# A nanobody against Brucesealvirus SpoVG

The surface this nanobody covers on the SpoVG protein of Brucesealvirus centres on a helix near the C-terminus and extends across neighbouring strands and loops. It offers hydrophobic side chains, exposed backbone and several glutamates. Every structure and outcome here reflects a computed view of the interface, not a laboratory measurement.

Target sequence: MNITSVRVGIIPNPKNSIVGMATIEIDKCLVLSSMKIVEGKNGLFVSMPSMKGKDKEGKDGYRDVFYFMDKSKIDKLNEVIIAEYIKKSGESMEPVSDGDIPF

Starting nanobody: EVQLLESGGGEVQPGGSLRLSCAASGFTVSLATMSWYRQAPGKQREWVSTILSNGLIVYAESVKGRFTISRDNAKNTLYLQMSSLRAEDTAVYYCAKLRRVKEGTSGVSFNYWGQGTLVTVKP

Modelled complex:
Amino acid sequence: MNITSVRVGIIPNPKNSIVGMATIEIDKCLVLSSMKIVEGKNGLFVSMPSMKGKDKEGKDGYRDVFYFMDKSKIDKLNEVIIAEYIKKSGESMEPVSDGDIPF
Amino acid sequence: EVQLLESGGGEVQPGGSLRLSCAASGFTVSLATMSWYRQAPGKQREWVSTILSNGLIVYAESVKGRFTISRDNAKNTLYLQMSSLRAEDTAVYYCAKLRRVKEGTSGVSFNYWGQGTLVTVKP
């Protein structure tokens, strides 16, 4: 399984802890969308899209629309998405002009 | 007030090593998402590495295996250990702190930035 594309949208004025949205492409054949980048107390994490419904025990709750069964794949996906979010967050600063003293 | 002060830049031969430092004030480094970026003259700013508050570390592919990001919580300082330096690593290196939602992100920047420190790799 290869992540063949990552796109991140930064929410410029978040009203809650959701600070971005992510979409990935796997093996140039599968697009997974609607993942959320969330600012938790201990840093950023990726939340899978979920739907209201019955959980596996028949109780009211939320169930992920999709999930990865392999922790190493989950960790890799989080790393890639969070890296892209952070990278994009710094892309808005203007280039340093030639001959200017660094600030 | 958030302040970031980079140091440790200089001239080095190819294959050489440097350690950059970023002294931080106005916040606790271990509770923040901290990054290094770099910018060569006339080029766009390029992300280098990030350490999150929970200790997760990520690197750009171009520096993976050669650079190491770290922090010293007692000194409230972020570091970038650079090894196996190449000519393409020549740039001004910037320390950055990601702004929190409560600190405001509207407008110009999602990060607080230091002034930068110049690294030159010369034959």

Numbering is sequential along each chain rather than by an antibody scheme, and residues belong to the binder unless marked as the target's. At the start, framework residues Y37, W47 and W113 join CDR2 against the helix, while CDR3 reaches target I10, P14, E39 and S89. Each variant is made from the running best and compared with it.

## 1. L52D/F110N

Predicted binding after L52D/F110N is greatly reduced. L52 originally rests against target I82, and F110 against target I10, P12 and S89. Making both polar plausibly costs hydrophobic contact without compensation, but the variant cannot be placed reliably and the two effects cannot be separated. The starting design stays.

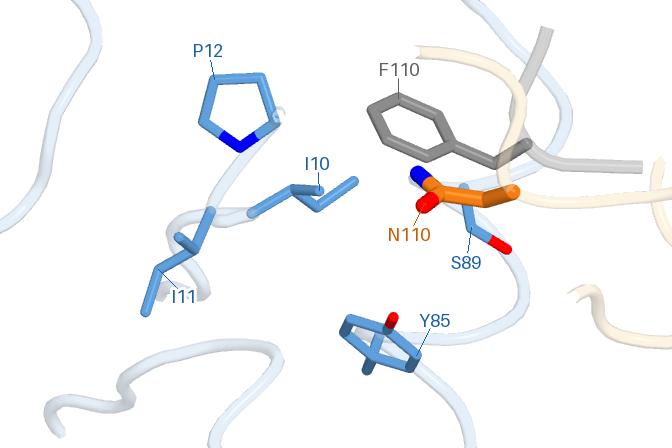
F110N, with the old side chain in gray, the new in orange, and target residues including I10, P12 and S89 in blue. The close-ups each come from a single predicted structure, whose polar contacts are dashed; some don't hold up in repeat predictions, and the text doesn't count them.

## 2. N54L/F110N

Between N54L/F110N and the running best, the predicted advantage goes to the running best by a wide margin. N54 only grazes target N42 beforehand, and no dependable complex emerges afterwards. Suspicion falls on the recurring loss of the F110 ring, although neither variant isolates it.

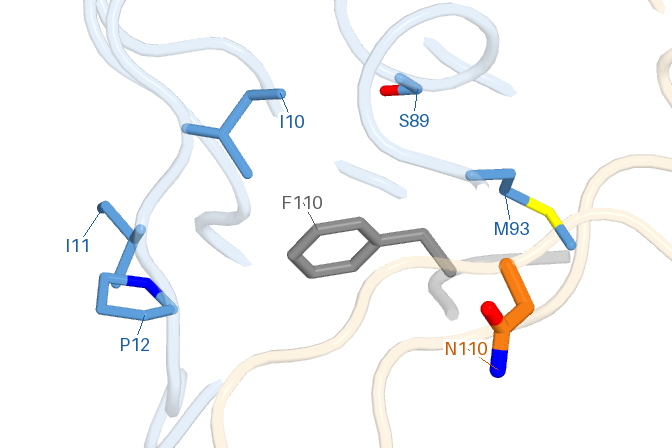
F110N beside target I10, P12, S89 and M93.

## 3. S109V/N111Y

Think of S109V/N111Y as a large downgrade to expected binding. In CDR3, S109 has no lasting partner, whereas N111 hydrogen-bonds to both the backbone and side chain of target S89. Tyrosine may fail to replace those bonds, but the variant's placement is too uncertain to tell.

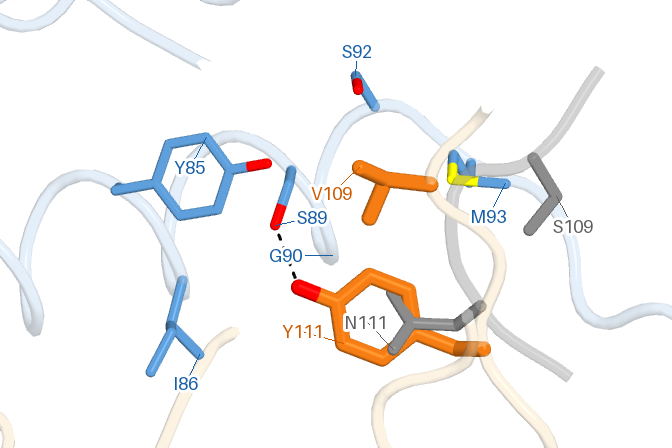
N111Y and S109V near target Y85, I86, S89 and M93.

## 4. S106W

Computed against the running best, S106W is strongly negative for binding. The CDR3 serine merely brushes target P12 and N13, and the tryptophan variant finds no convincing position. Such light contacts do not explain so large a loss.

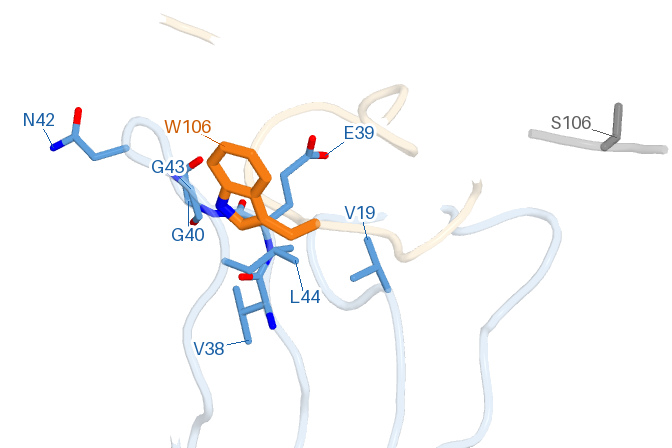
S106W, laid onto the earlier design's pose, with target V19, E39, N42 and L44.

## 5. V58L

The verdict on V58L is improved predicted binding, making it the running best. Valine and leucine at this CDR2 position both lie against target E79 and A83 on the helix. Leucine's longer reach probably fills the space better, even though L52 loosens its contact with target I82.

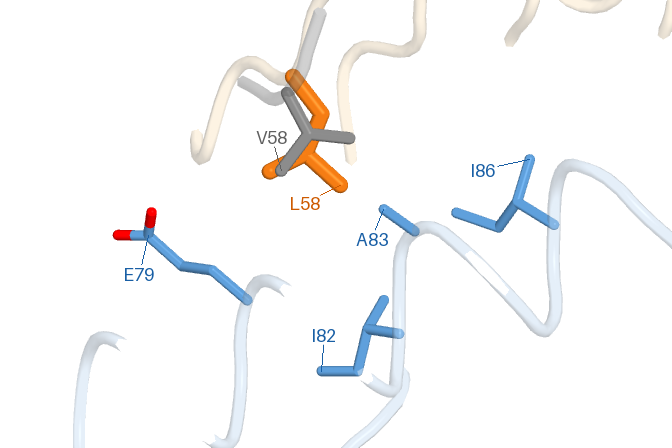
V58L against target E79, I82, A83 and I86.

## 6. L52V/L56I/L98F/N111R

The modelled affinity of L52V/L56I/L98F/N111R comes out far behind the running best. Beforehand, L52 makes only glancing contacts, L56 leans on target E79, L98 meets target L44 and Y85, and N111 bonds to target S89. The variant reshapes three hydrophobic side chains and adds a charge; with no trustworthy structure, the cause remains open.

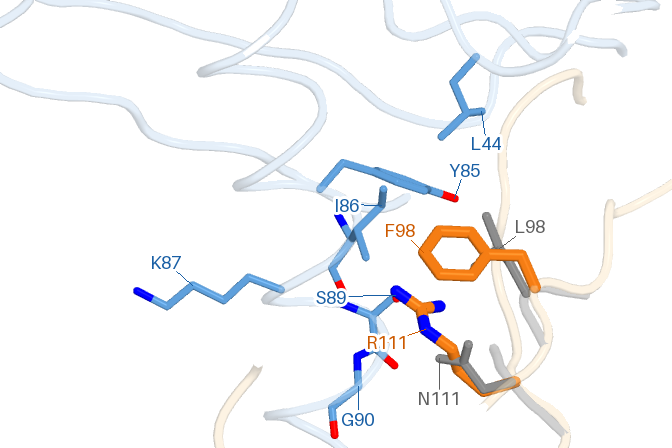
N111R and L98F, laid onto the earlier design's pose, with target L44, Y85 and S89.

## 7. L98R/G104L

Predicted binding after L98R/G104L is improved, and both CDR3 mutations carry forward. Arginine gives up leucine's contact with target L44 but stays against target Y85 and hydrogen-bonds to target Y85 and S89. L104 reaches target P14, where glycine had no stable partner. G107 and V108 also pair with the backbone of target V96, while Y37 and T105 each lose a hydrogen bond. Either mutation could supply the gain.

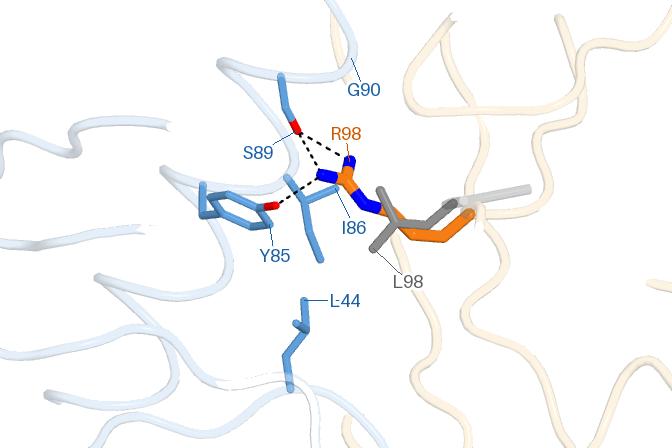
L98R among target L44, Y85, I86 and S89.

## 8. S106R/S109D

S106R/S109D against the running best is a predicted tie, so neither mutation is kept. Both serines skim target V96; afterwards R106 skims target N13 and D109 has no consistent partner. The backbone pairing with target V96 disappears, suggesting that it contributes little.

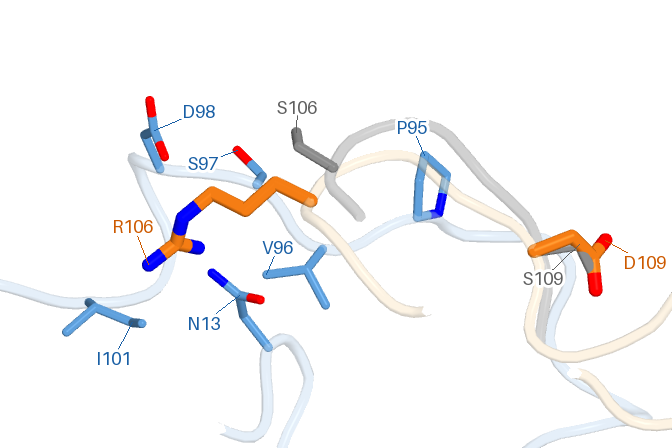
S106R and S109D with target N13, V96 and D98.

## 9. T50S/F110N

Think of T50S/F110N as a downgrade to modelled binding. Position 50 in CDR2 keeps its contact with target I86. N110 still touches target S89 and bonds to its backbone, but abandons phenylalanine's contacts with target I10 and V96. Framework R45 also loses its bonds to target G90 and S92. The new hydrogen bond apparently cannot repay these losses.

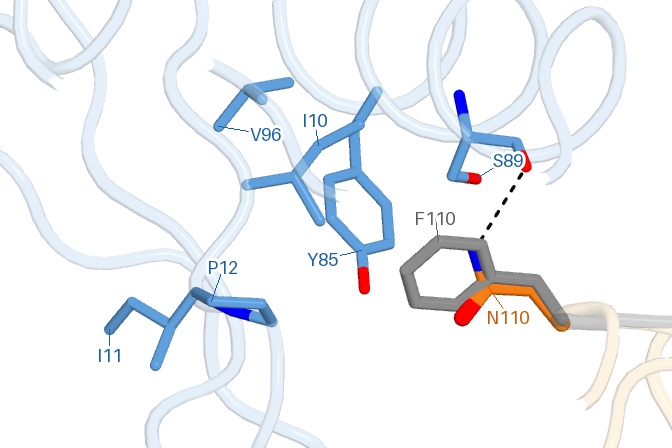
F110N with target I10, S89 and V96.

## 10. S35K

The computed outcome for S35K is strongly negative for binding. This small CDR1 residue sits just within reach of target I86, and the lysine variant yields no reliable arrangement. A long, charged side chain probably finds neither room nor a countercharge beside that hydrophobic part of the helix.

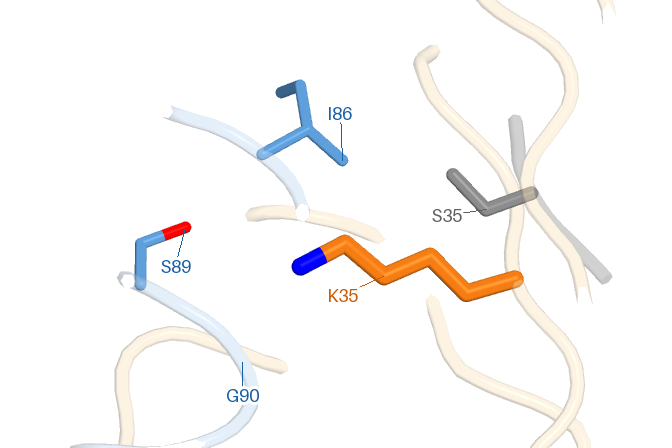
S35K near target I86, S89 and G90.

## 11. R100H/V101L

The verdict on R100H/V101L is reduced predicted binding. R100 forms a salt bridge with target E39, whereas the shorter, mostly neutral histidine makes no persistent contact. L101 retains target P14 and adds target S17, but loses valine's packing and backbone hydrogen bond with target E39. Releasing that glutamate is a likely cost, though R45 also loses its bonds to the target backbone.

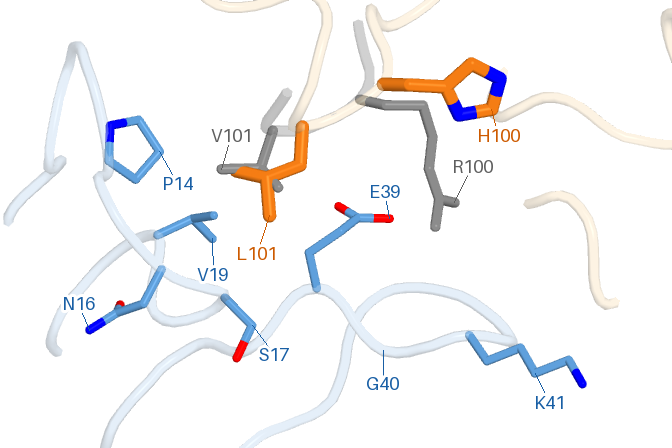
V101L and R100H with target P14, S17 and E39.

## 12. L58Q/R100N

The expected affinity of L58Q/R100N comes out far behind the running best. L58 lies across target E79, I82 and A83, and R100 pairs with target E39. Neutral amides would weaken the hydrophobic contact and remove the salt bridge, although no credible complex is available to confirm either effect.

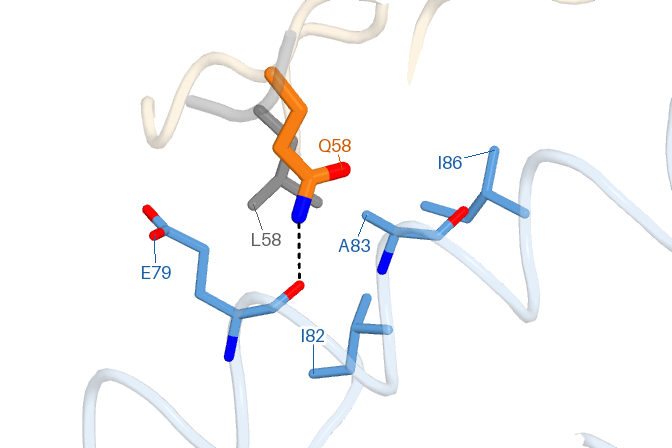
L58Q beside target E79, I82, A83 and I86.

## 13. S53P/R98L/F110D/N111W

Predicted binding after S53P/R98L/F110D/N111W is improved, and this variant becomes the running best. P53 trades serine's bond to the backbone of target N42 for packing against target N42 and G43, while N54 gains a backbone bond to that asparagine. The restored L98 exchanges arginine's hydrogen bonds for contact with target L44, which L52 now also meets.

D110 largely gives up phenylalanine's packing, and the pairing with target V96 goes. However, W111 settles against target I86 and S89 and bonds to the serine, where N111 had come to do little more than graze target G90. One aromatic contact may compensate for the other, but no mutation can take individual credit.

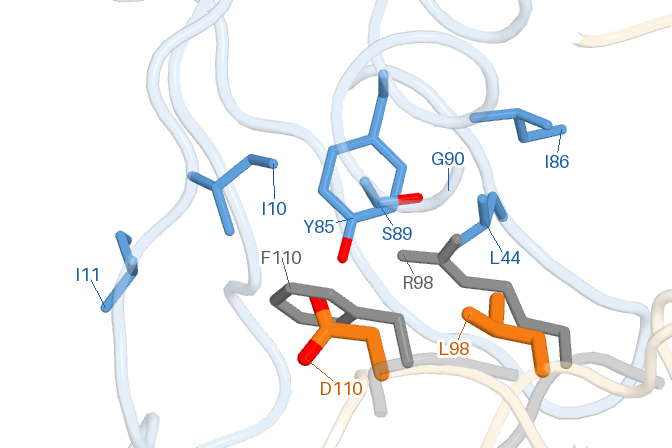
F110D and R98L with target I10, L44, Y85 and S89.

## 14. L98E

Between L98E and the running best, the computed advantage lies heavily with the running best. Glutamate surrenders leucine's contact with target L44 and brings a negative charge close to target E39; N54 also loses its backbone bond. Since both leucine and arginine are accommodated here, charge repulsion is a likelier explanation than polarity alone.

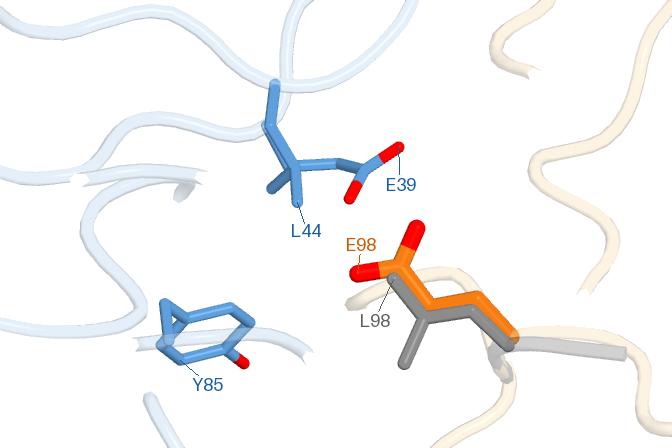
L98E with target E39, L44 and Y85.

## 15. L58Y

Think of L58Y as a downgrade to predicted binding. Tyrosine keeps target E79 and I82 but loses target A83. Nearby, L52 comes away from target L44, and L56 from target E79. The ring seems too bulky for a site where leucine fits better than valine.

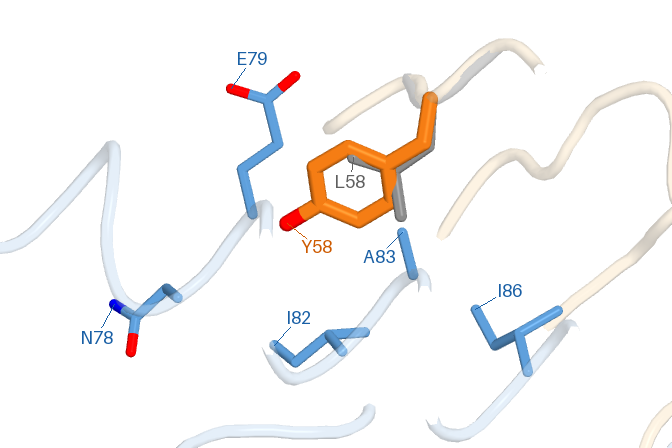
L58Y against target E79, I82 and A83.

## 16. P53S/N54S/V101S/V108S

Computed against the running best, P53S/N54S/V101S/V108S is strongly negative for binding. S53 bonds to the backbone of target N42 and G43, S54 preserves its backbone bond, and position 108 remains unengaged. S101 adds a hydrogen bond to target E39 but loses valine's packing there and against target P14. The added bonds seem poor substitutes for the nonpolar contacts of P53 and V101, perhaps because water competes for them.

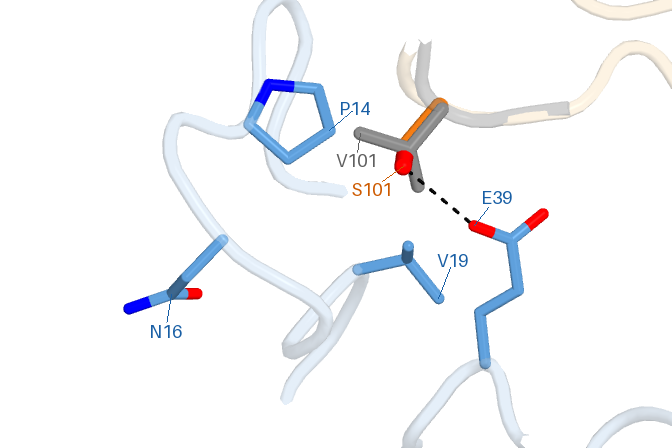
V101S with target P14, N16, V19 and E39.

## 17. L58R/R100H

The verdict on L58R/R100H is sharply reduced predicted binding, with no well-defined complex. Arginine puts a charge where leucine covers target E79, I82 and A83, and histidine probably breaks the salt bridge to target E39. Either mutation could be responsible, and neither is kept.

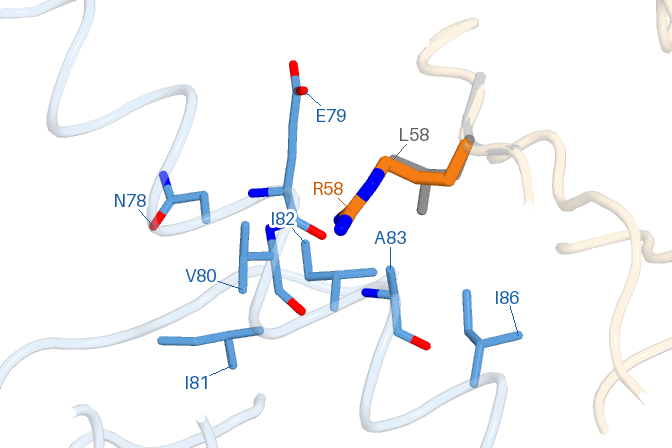
L58R, laid onto the earlier design's pose, with target E79, I82, A83 and I86.

## The overall best design

Variant 13 is the overall best, with far better predicted binding than the start. It carries S53P/V58L/G104L/F110D/N111W, position 98 having returned to leucine.

Final sequence: EVQLLESGGGEVQPGGSLRLSCAASGFTVSLATMSWYRQAPGKQREWVSTILPNGLILYAESVKGRFTISRDNAKNTLYLQMSSLRAEDTAVYYCAKLRRVKELTSGVSDWYWGQGTLVTVKP

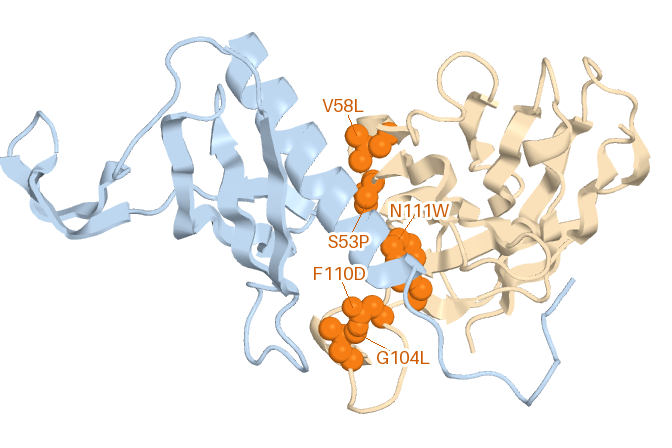
The final complex, with the target pale blue, the binder pale orange and side chains that differ from the start as orange spheres.

## What this target wants

Along the target helix, the predictions favor a hydrophobic face built from Y37, W47, T50, L58, W111 and W113. Leucine at 58 has the clearest support, outranking valine and tyrosine in single mutations. Position 98 accommodates leucine against target L44 or arginine bonded to target Y85 and S89.

Beyond the helix, the predictions favor R100 paired with target E39, nonpolar V101 and L104 against target P14, and P53 beside target N42 and G43, though this evidence comes from combined mutations.

They disfavor lysine at 35, glutamate at 98, tryptophan at 106 and wholesale replacement of packing residues by serine. Every variant that replaces R100 falls behind, and removing F110 succeeds only in the combination that also supplies W111.